# An antibody Fv against a Dabb family protein from Mycetocola

Target sequence: MTVRHFVTWKLAAEDAATRAADAEGIRTNLEALVGVVPGLRALSVHANTLYPENNWDIILESELDDAEALAAYQVHPEHLKVVEYVKPRVTERASIDFAV

Starting Fv, with VH and VL each numbered sequentially: VH: EVKLHQSGAELVNPGASVKISCKAPGYTLNDDLMEWVKQRPGHGLEWIGEIFPEYGVTNYNEKFKDKATFTADTSSNTAYMQLSSLTSDDSAVYYCAKDLMQYWGQGTTVTVSS VL: DIELTQSPSSMYASLGERVTITCKASQDVGFMFNWFQQKPGKSPKTLIYHANNLEDGVPSRFSGSGSGQDYSLIISSLEFEDMGIYYCLQSFGSPSTFGGGTKLELK

In silico complex, binder last:
């Protein structure tokens, strides 16, 4: 069964220019994992553009071949390196995974 | 500021092995990756590979996959690199680095006797 | 492997001069790009991490810029203590790779 993997974050920076740069860096690095990580069919990252006082800042949307592919993705060295880039740029993380 | 402390200089015979340590006092090793770099005069810097101690995951530069082995001891905040089957080409300064090479150790000079 | 072409390989500059060192990657490296300085017999000292973040304790005359494939290190007003070798590096792809270095000498 195909798995959908969603992650949302709150950005750590308060300054608008830094927040925009951090969002772009997170997007570029995560999206580059497609074609690198086996079983990762699609991944896109979007910045929140509405209701900033209520909403979280960034969402990742992805699709993996199955639950085994998701497990392998989470510990793949290239993904773990991106996690190191993301960690200092965010304060909170939430995720939802489901099979389709 | 992160301070990485590496083990001292090594003078070793060809064919031997050496194990270099890298300690991050006051910081937990488990939450961050550790990377290893080789520097030789006239050859620039070369990335050897990385270890993610929390996950027990290693990733080696293909050039060094049969030369280097990474381990970590999270209880002592110490990472290790073992170099095997040493030759004169392995004589170099070896660095550990953390946080996508933002912080560097002081280096460990390995000299393989001729 | 992602190749980094660093320019110039060496240069002379005067105190107070603005210095620019460039590095071009063979592909987009997603801001995972650092600059460091190395003095003879010393370990690398990070100046700029992730393209444009100034490392703590590094003087504000140092700055980084760039994105994608093209990155620059700028010293706004050269000081005597800035002599040494400067390197770029990328951590985007495996293996991580380094520029060839720029030796900066006082004119």

All structures and outcomes here are computed predictions, with no experiment to confirm them.

## VL G93->R

The swap VL G93->R improves the modelled interface. Glycine at this CDR-L3 position only grazes the target's K81. Arginine reaches across to target V36, hydrogen-bonds to the backbone of A32 and forms a salt bridge with E78, while the neighbouring VL S94 gains a backbone hydrogen bond to E78. A long, positive side chain appears to suit this partly acidic patch. The candidate becomes the template for further swaps.

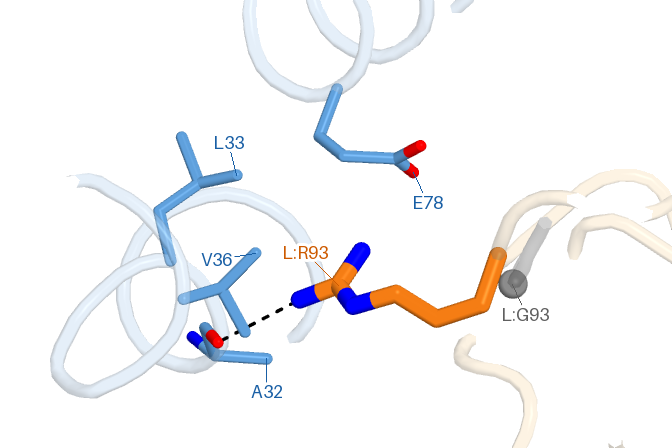
VL G93->R near target A32, L33, V36 and E78, with the old side chain gray, the new one orange and target residues blue. Here and below, any dashes link polar atoms that lie close in one sampled model; the description keeps to bonds found in a majority of the models.

## VH D32->N and VL G30->R

With VH D32->N and VL G30->R, predicted affinity is higher. In CDR-H1, asparagine gives up the aspartate's salt bridge to target K87 but removes a negative charge beside E84. In CDR-L1, arginine keeps the glycine's backbone hydrogen bond to target N29, lies along T28 and N29, and hydrogen-bonds to T28. Relieved repulsion and added contact could both contribute, and both swaps enter the template.

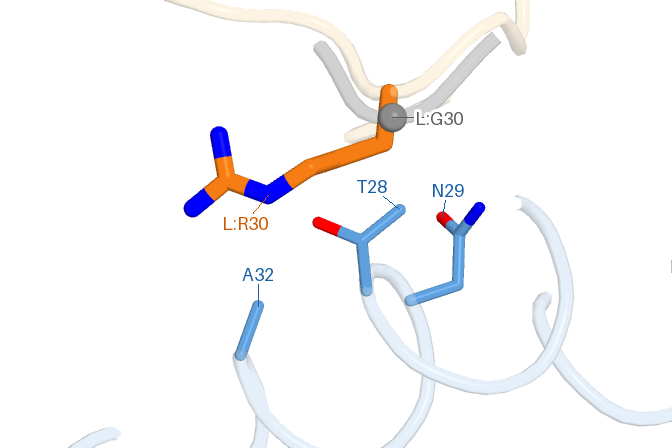
VL G30->R beside target T28, N29 and A32.

## VH L33->M, F52->A, D99->E and L100->I

Combining VH L33->M, F52->A, D99->E and L100->I leaves the modelled interface about level. VH M33 shifts from target E84 to L80 and K81, while VH A52 loses most of the ring's contact with P77 and L80. In CDR-H3, E99 no longer sits near the target's acidic E84, and I100 keeps E84 but loses K81 and Y85. Gains and losses may cancel, and the template stands.

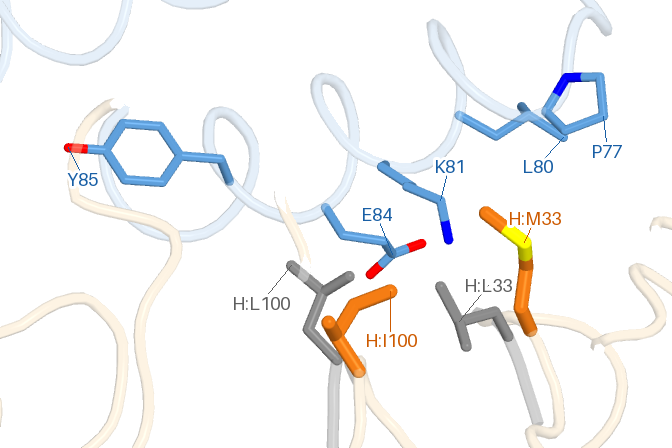
VH L100->I and L33->M with target P77, L80, K81, E84 and Y85.

## VL F31->Y

Predicted affinity is essentially unchanged by VL F31->Y. Either ring rests against target G25 and T28, where glycine's lack of a side chain leaves room on the helix. The added hydroxyl finds no evident partner, and the template keeps phenylalanine.

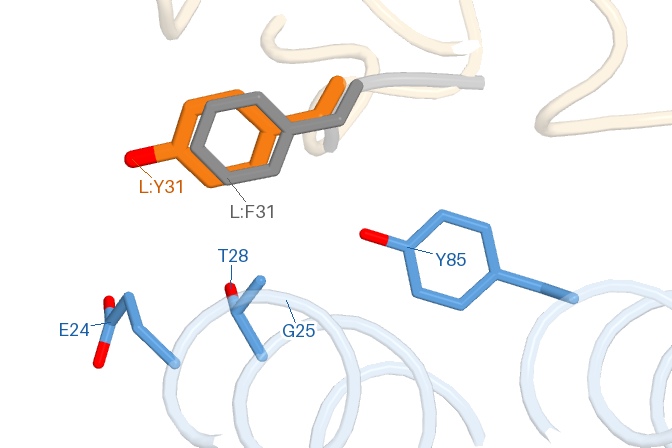
VL F31->Y near target E24, G25, T28 and Y85.

## VH D31->Y and Y55->S

The modelled interface deteriorates with VH D31->Y and Y55->S. VH D31 touches target K87 and makes a backbone hydrogen bond to it, whereas tyrosine finds no lasting partner. In CDR-H2, serine is too short to cover target V75 and L80 as the ring does. Either loss could explain the result, and neither swap is kept.

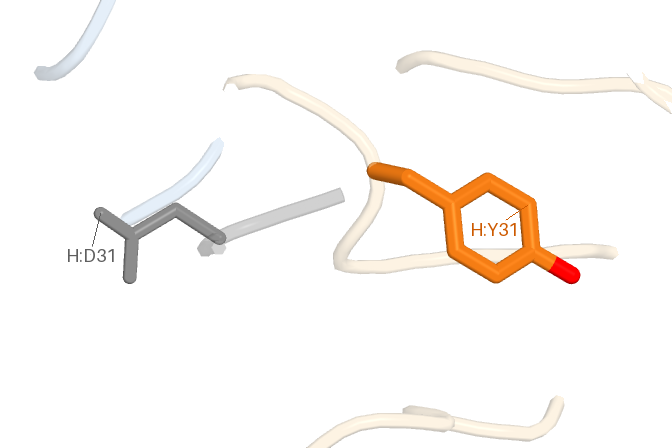
VH D31->Y, with the old binder laid onto the new pose and no target residue close enough to draw.

## VH L33->F, F52->L and L100->F, with VL F31->W

Predicted affinity is far lower for VH L33->F, F52->L and L100->F with VL F31->W. The complex cannot be placed reliably, so the new contacts are unknown. In the template, VH L33 and L100 both lie against target E84, VH F52 covers P77 and L80, and VL F31 covers G25 and T28. Most of these swaps add bulk, so crowding is plausible. The candidate is dropped.

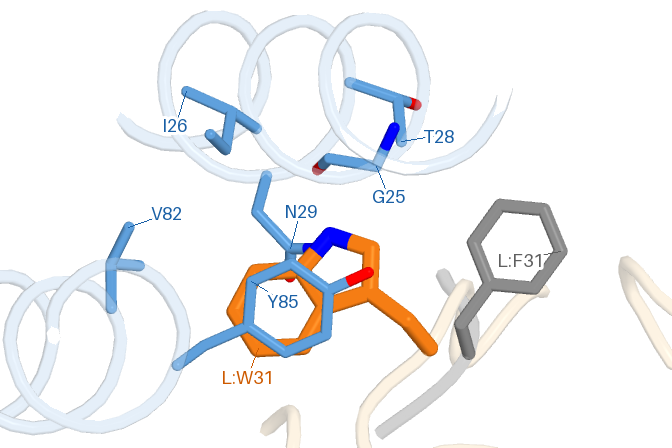
VL F31->W laid onto the earlier design's pose, with target G25, I26, T28, N29, V82 and Y85.

## VL R93->G

Reverting with VL R93->G lowers predicted affinity. The hydrogen bond to target A32 and the contacts with V36 and E78 disappear, and VL S94 loses its backbone bond to E78. Fresh contacts from CDR-L1 do not compensate. Tested alone in both directions, arginine is the favored residue, and it stays.

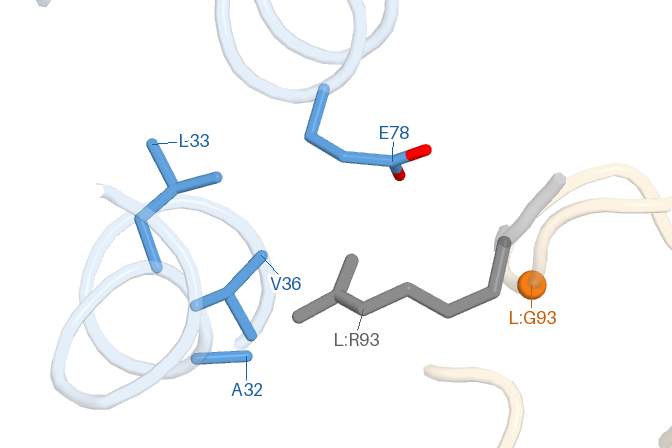
VL R93->G near target A32, L33, V36 and E78.

## VH L33->R and F52->I, with VL R30->P and M32->Y

When VH L33->R and F52->I join VL R30->P and M32->Y, the modelled interface deteriorates sharply. Some bonds are new: VH R33 pairs with target E84, and VL Y32 bonds to the backbone of K81. However, VL P30 loses the arginine's hydrogen bonds to T28 and N29, VH I52 loses P77, and the links from VH D31 to K87 and VH E50 to K81 break. These losses seem to outweigh the gains, and the template is retained.

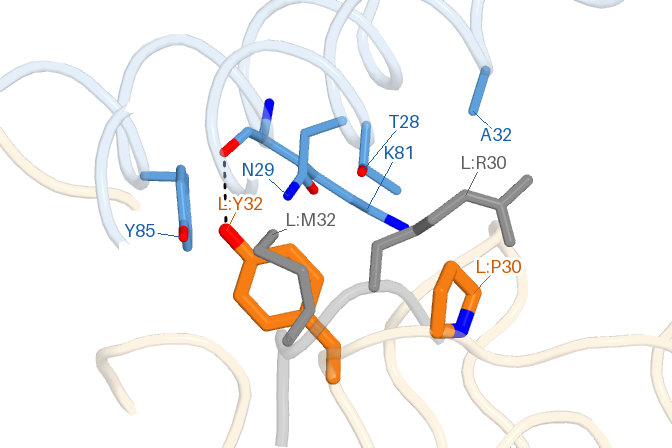
VL M32->Y and R30->P with target T28, N29, A32, K81 and Y85.

## VH L33->V

VH L33->V makes little difference to predicted affinity. The shorter valine only brushes target E84, against which leucine rests, suggesting that this contact contributes little. Leucine remains in the template.

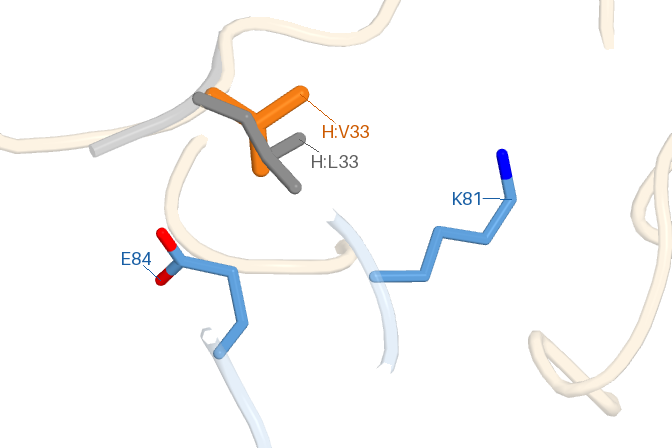
VH L33->V beside target K81 and E84.

## VH N59->D and D99->N

The modelled interface holds steady with VH N59->D and D99->N. VH N99 removes a negative charge near target E84, but VH D59, still touching P77, brings one near E78. The salt bridge from VH E50 to K81 also lapses. One repulsion may simply replace another, and the pair is not adopted.

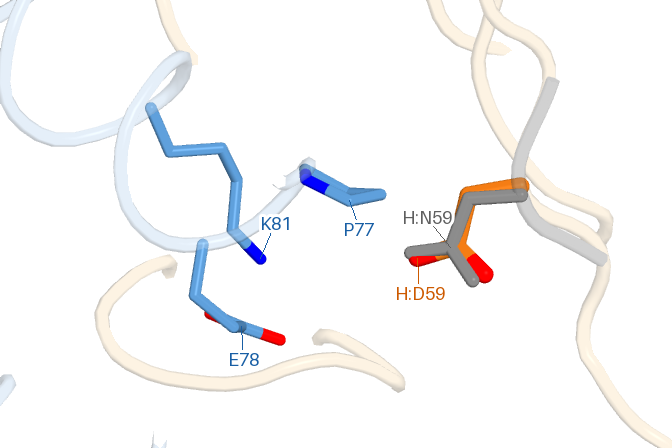
VH N59->D near target P77, E78 and K81.

## VH Y55->F

After VH Y55->F, predicted affinity is about the same. Phenylalanine covers target V75 and L80 just as tyrosine does, so this nonpolar patch appears to have little use for the hydroxyl. The template is unchanged.

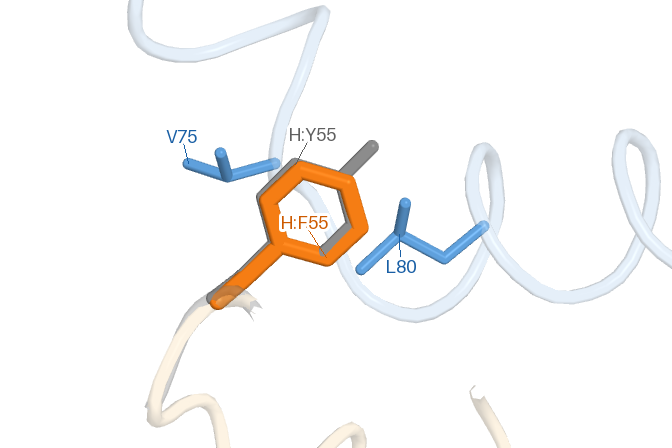
VH Y55->F beside target V75 and L80.

## VH L33->Y and VL M32->D

VH L33->Y with VL M32->D gives much lower predicted affinity. VH Y33 still meets target E84, but VH L100 loses its contact there. VL M32 lies against target N29 and Y85, whereas aspartate hardly reaches N29 and loses Y85. A short, charged group probably substitutes poorly for flexible, nonpolar methionine, though the bulkier VH Y33 may share the blame. Both swaps are discarded.

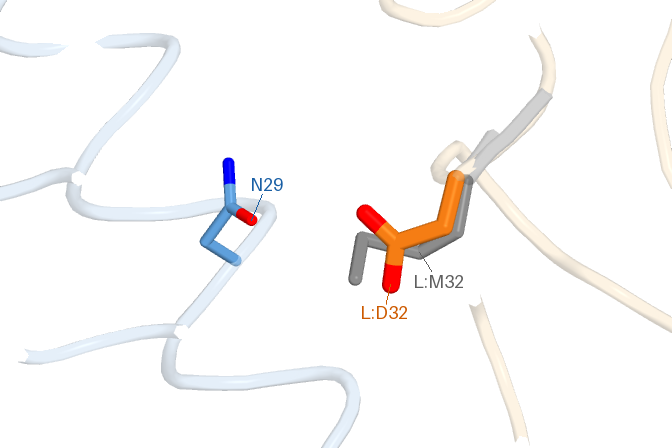
VL M32->D near target N29, with the old binder laid onto the new pose.

## VH Y55->E and L100->F, with VL F31->M and R93->N

A large deterioration of the modelled interface follows VH Y55->E and L100->F with VL F31->M and R93->N. The Fv shifts on the target. VH F100 keeps the leucine's partners, but VH E55 loses V75, VL M31 leaves G25 and T28, and VL N93 gives up A32 and E78. Losing that arginine probably accounts for part of the decline, given the earlier reversion. The template stays.

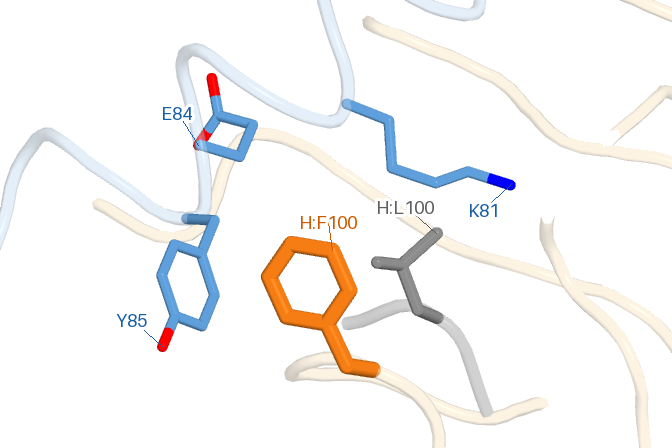
VH L100->F with target K81, E84 and Y85, the old binder laid onto the new pose.

## VH E50->D, with VL R30->T, M32->D and H50->Y

Predicted affinity falls steeply with VH E50->D and VL R30->T, M32->D and H50->Y. VH D50, a carbon shorter than glutamate, loses the salt bridge to target K81. VL T30 and D32 retain only glancing contact with the target. In CDR-L2, Y50 still touches Y85 but lacks the histidine's hydrogen bond to R89. With losses so widespread, no single cause stands out, and nothing is carried forward.

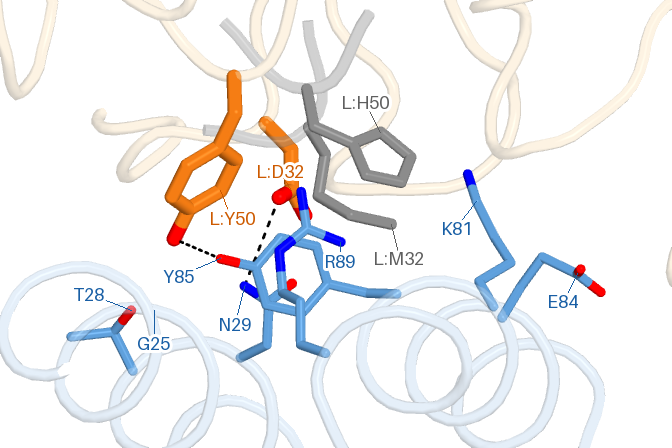
VL H50->Y and M32->D with target G25, T28, N29, K81, E84, Y85 and R89.

## VH L33->R and E50->Y, with VL N53->D and S94->Y

For VH L33->R and E50->Y with VL N53->D and S94->Y, the modelled interface deteriorates severely. No dependable binding arrangement emerges. In the template, VH E50 pairs with target K81, VL S94 hydrogen-bonds to E78 and K81, and VL N53 only skims R89. Bulky tyrosines may disrupt the polar network around K81, although the other swaps cannot be cleared. The candidate is set aside.

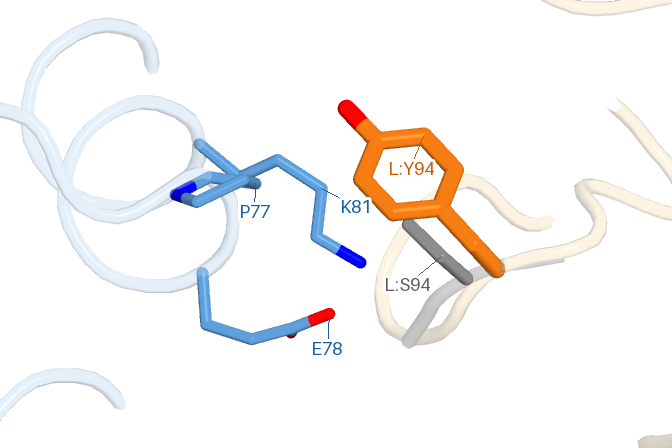
VL S94->Y near target P77, E78 and K81.

## VH N30->G, L33->V and M101->F, with VL F31->Y

Together, VH N30->G, L33->V and M101->F with VL F31->Y raise predicted affinity. VH V33 and VL Y31 keep their predecessors' partners, and each was neutral alone. VH G30 gives up a faint contact with target K87, and VH residue 101 has no lasting target contact before or after. The unchanged VH N32 gains a hydrogen bond to E84, perhaps through altered loop shape, but the contacts do not show which swap is responsible. All four enter the template.

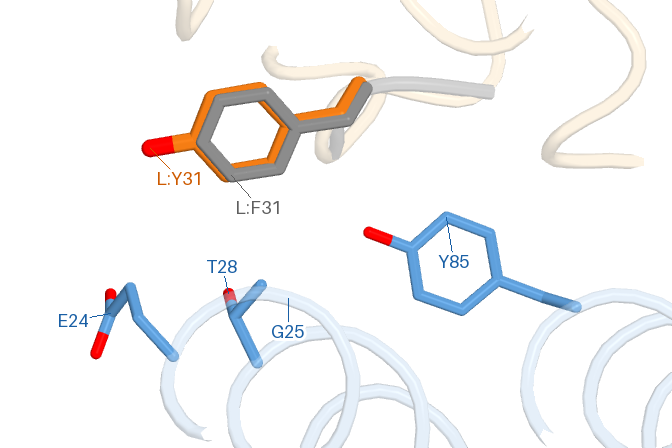
VL F31->Y with target E24, G25, T28 and Y85.

## VL R30->Y and Y31->R

Exchanging neighbours through VL R30->Y and Y31->R makes the modelled interface deteriorate. VL Y30 touches target T28 and A32 but lacks the hydrogen bonds to T28 and N29, while VL R31 fails to replace the ring against G25 and T28. Placement evidently matters even when the loop's composition is the same. The template is kept.

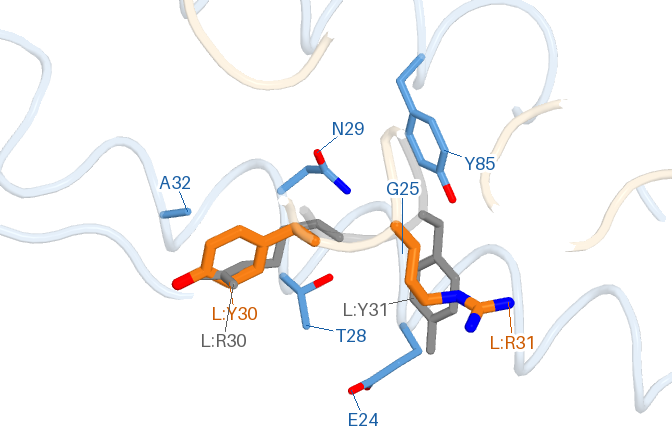
VL R30->Y and Y31->R with target E24, G25, T28, N29, A32 and Y85.

## The resulting design

The best design carries VH N30->G, D32->N, L33->V and M101->F, with VL G30->R, F31->Y and G93->R. Its interface is confidently modelled, and its predicted affinity is far higher than that of the starting Fv.

Final sequence: VH: EVKLHQSGAELVNPGASVKISCKAPGYTLGDNVMEWVKQRPGHGLEWIGEIFPEYGVTNYNEKFKDKATFTADTSSNTAYMQLSSLTSDDSAVYYCAKDLFQYWGQGTTVTVSS VL: DIELTQSPSSMYASLGERVTITCKASQDVRYMFNWFQQKPGKSPKTLIYHANNLEDGVPSRFSGSGSGQDYSLIISSLEFEDMGIYYCLQSFRSPSTFGGGTKLELK

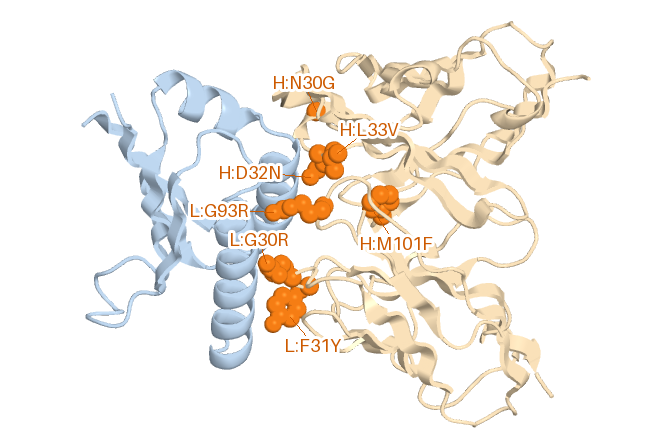
The whole final complex, with the target pale blue, the binder pale orange and side chains that differ from the start as orange spheres.

## What this target wants from a binder

The predictions favor a binder that spans the helical stretches around target G25 to A32 and P77 to R89. The clearest preference is for arginine at VL 93, reaching A32, V36 and E78. The best model also places arginine at VL 30 against T28 and N29, and neutral asparagine at VH 32 beside E84, though these were introduced together.

Nonpolar contact comes from an aromatic ring at VL 31 over G25 and T28, and another at VH 55 against L80; phenylalanine and tyrosine serve about equally at both. VL M32 and VH L100 supply aliphatic contact near K81, and leucine or valine suits VH 33. The polar links to preserve are VH E50 to K81, VL S94 to E78 and K81, VL H50 to R89, and the VH D31 backbone to K87.

The predictions argue against removing VL R93. They also disfavor candidates with aromatics or arginine at VH 33, phenylalanine at VH 100, aspartate at VL 32, or replacements for VL R30 and VH E50, although that evidence comes only from combined swaps.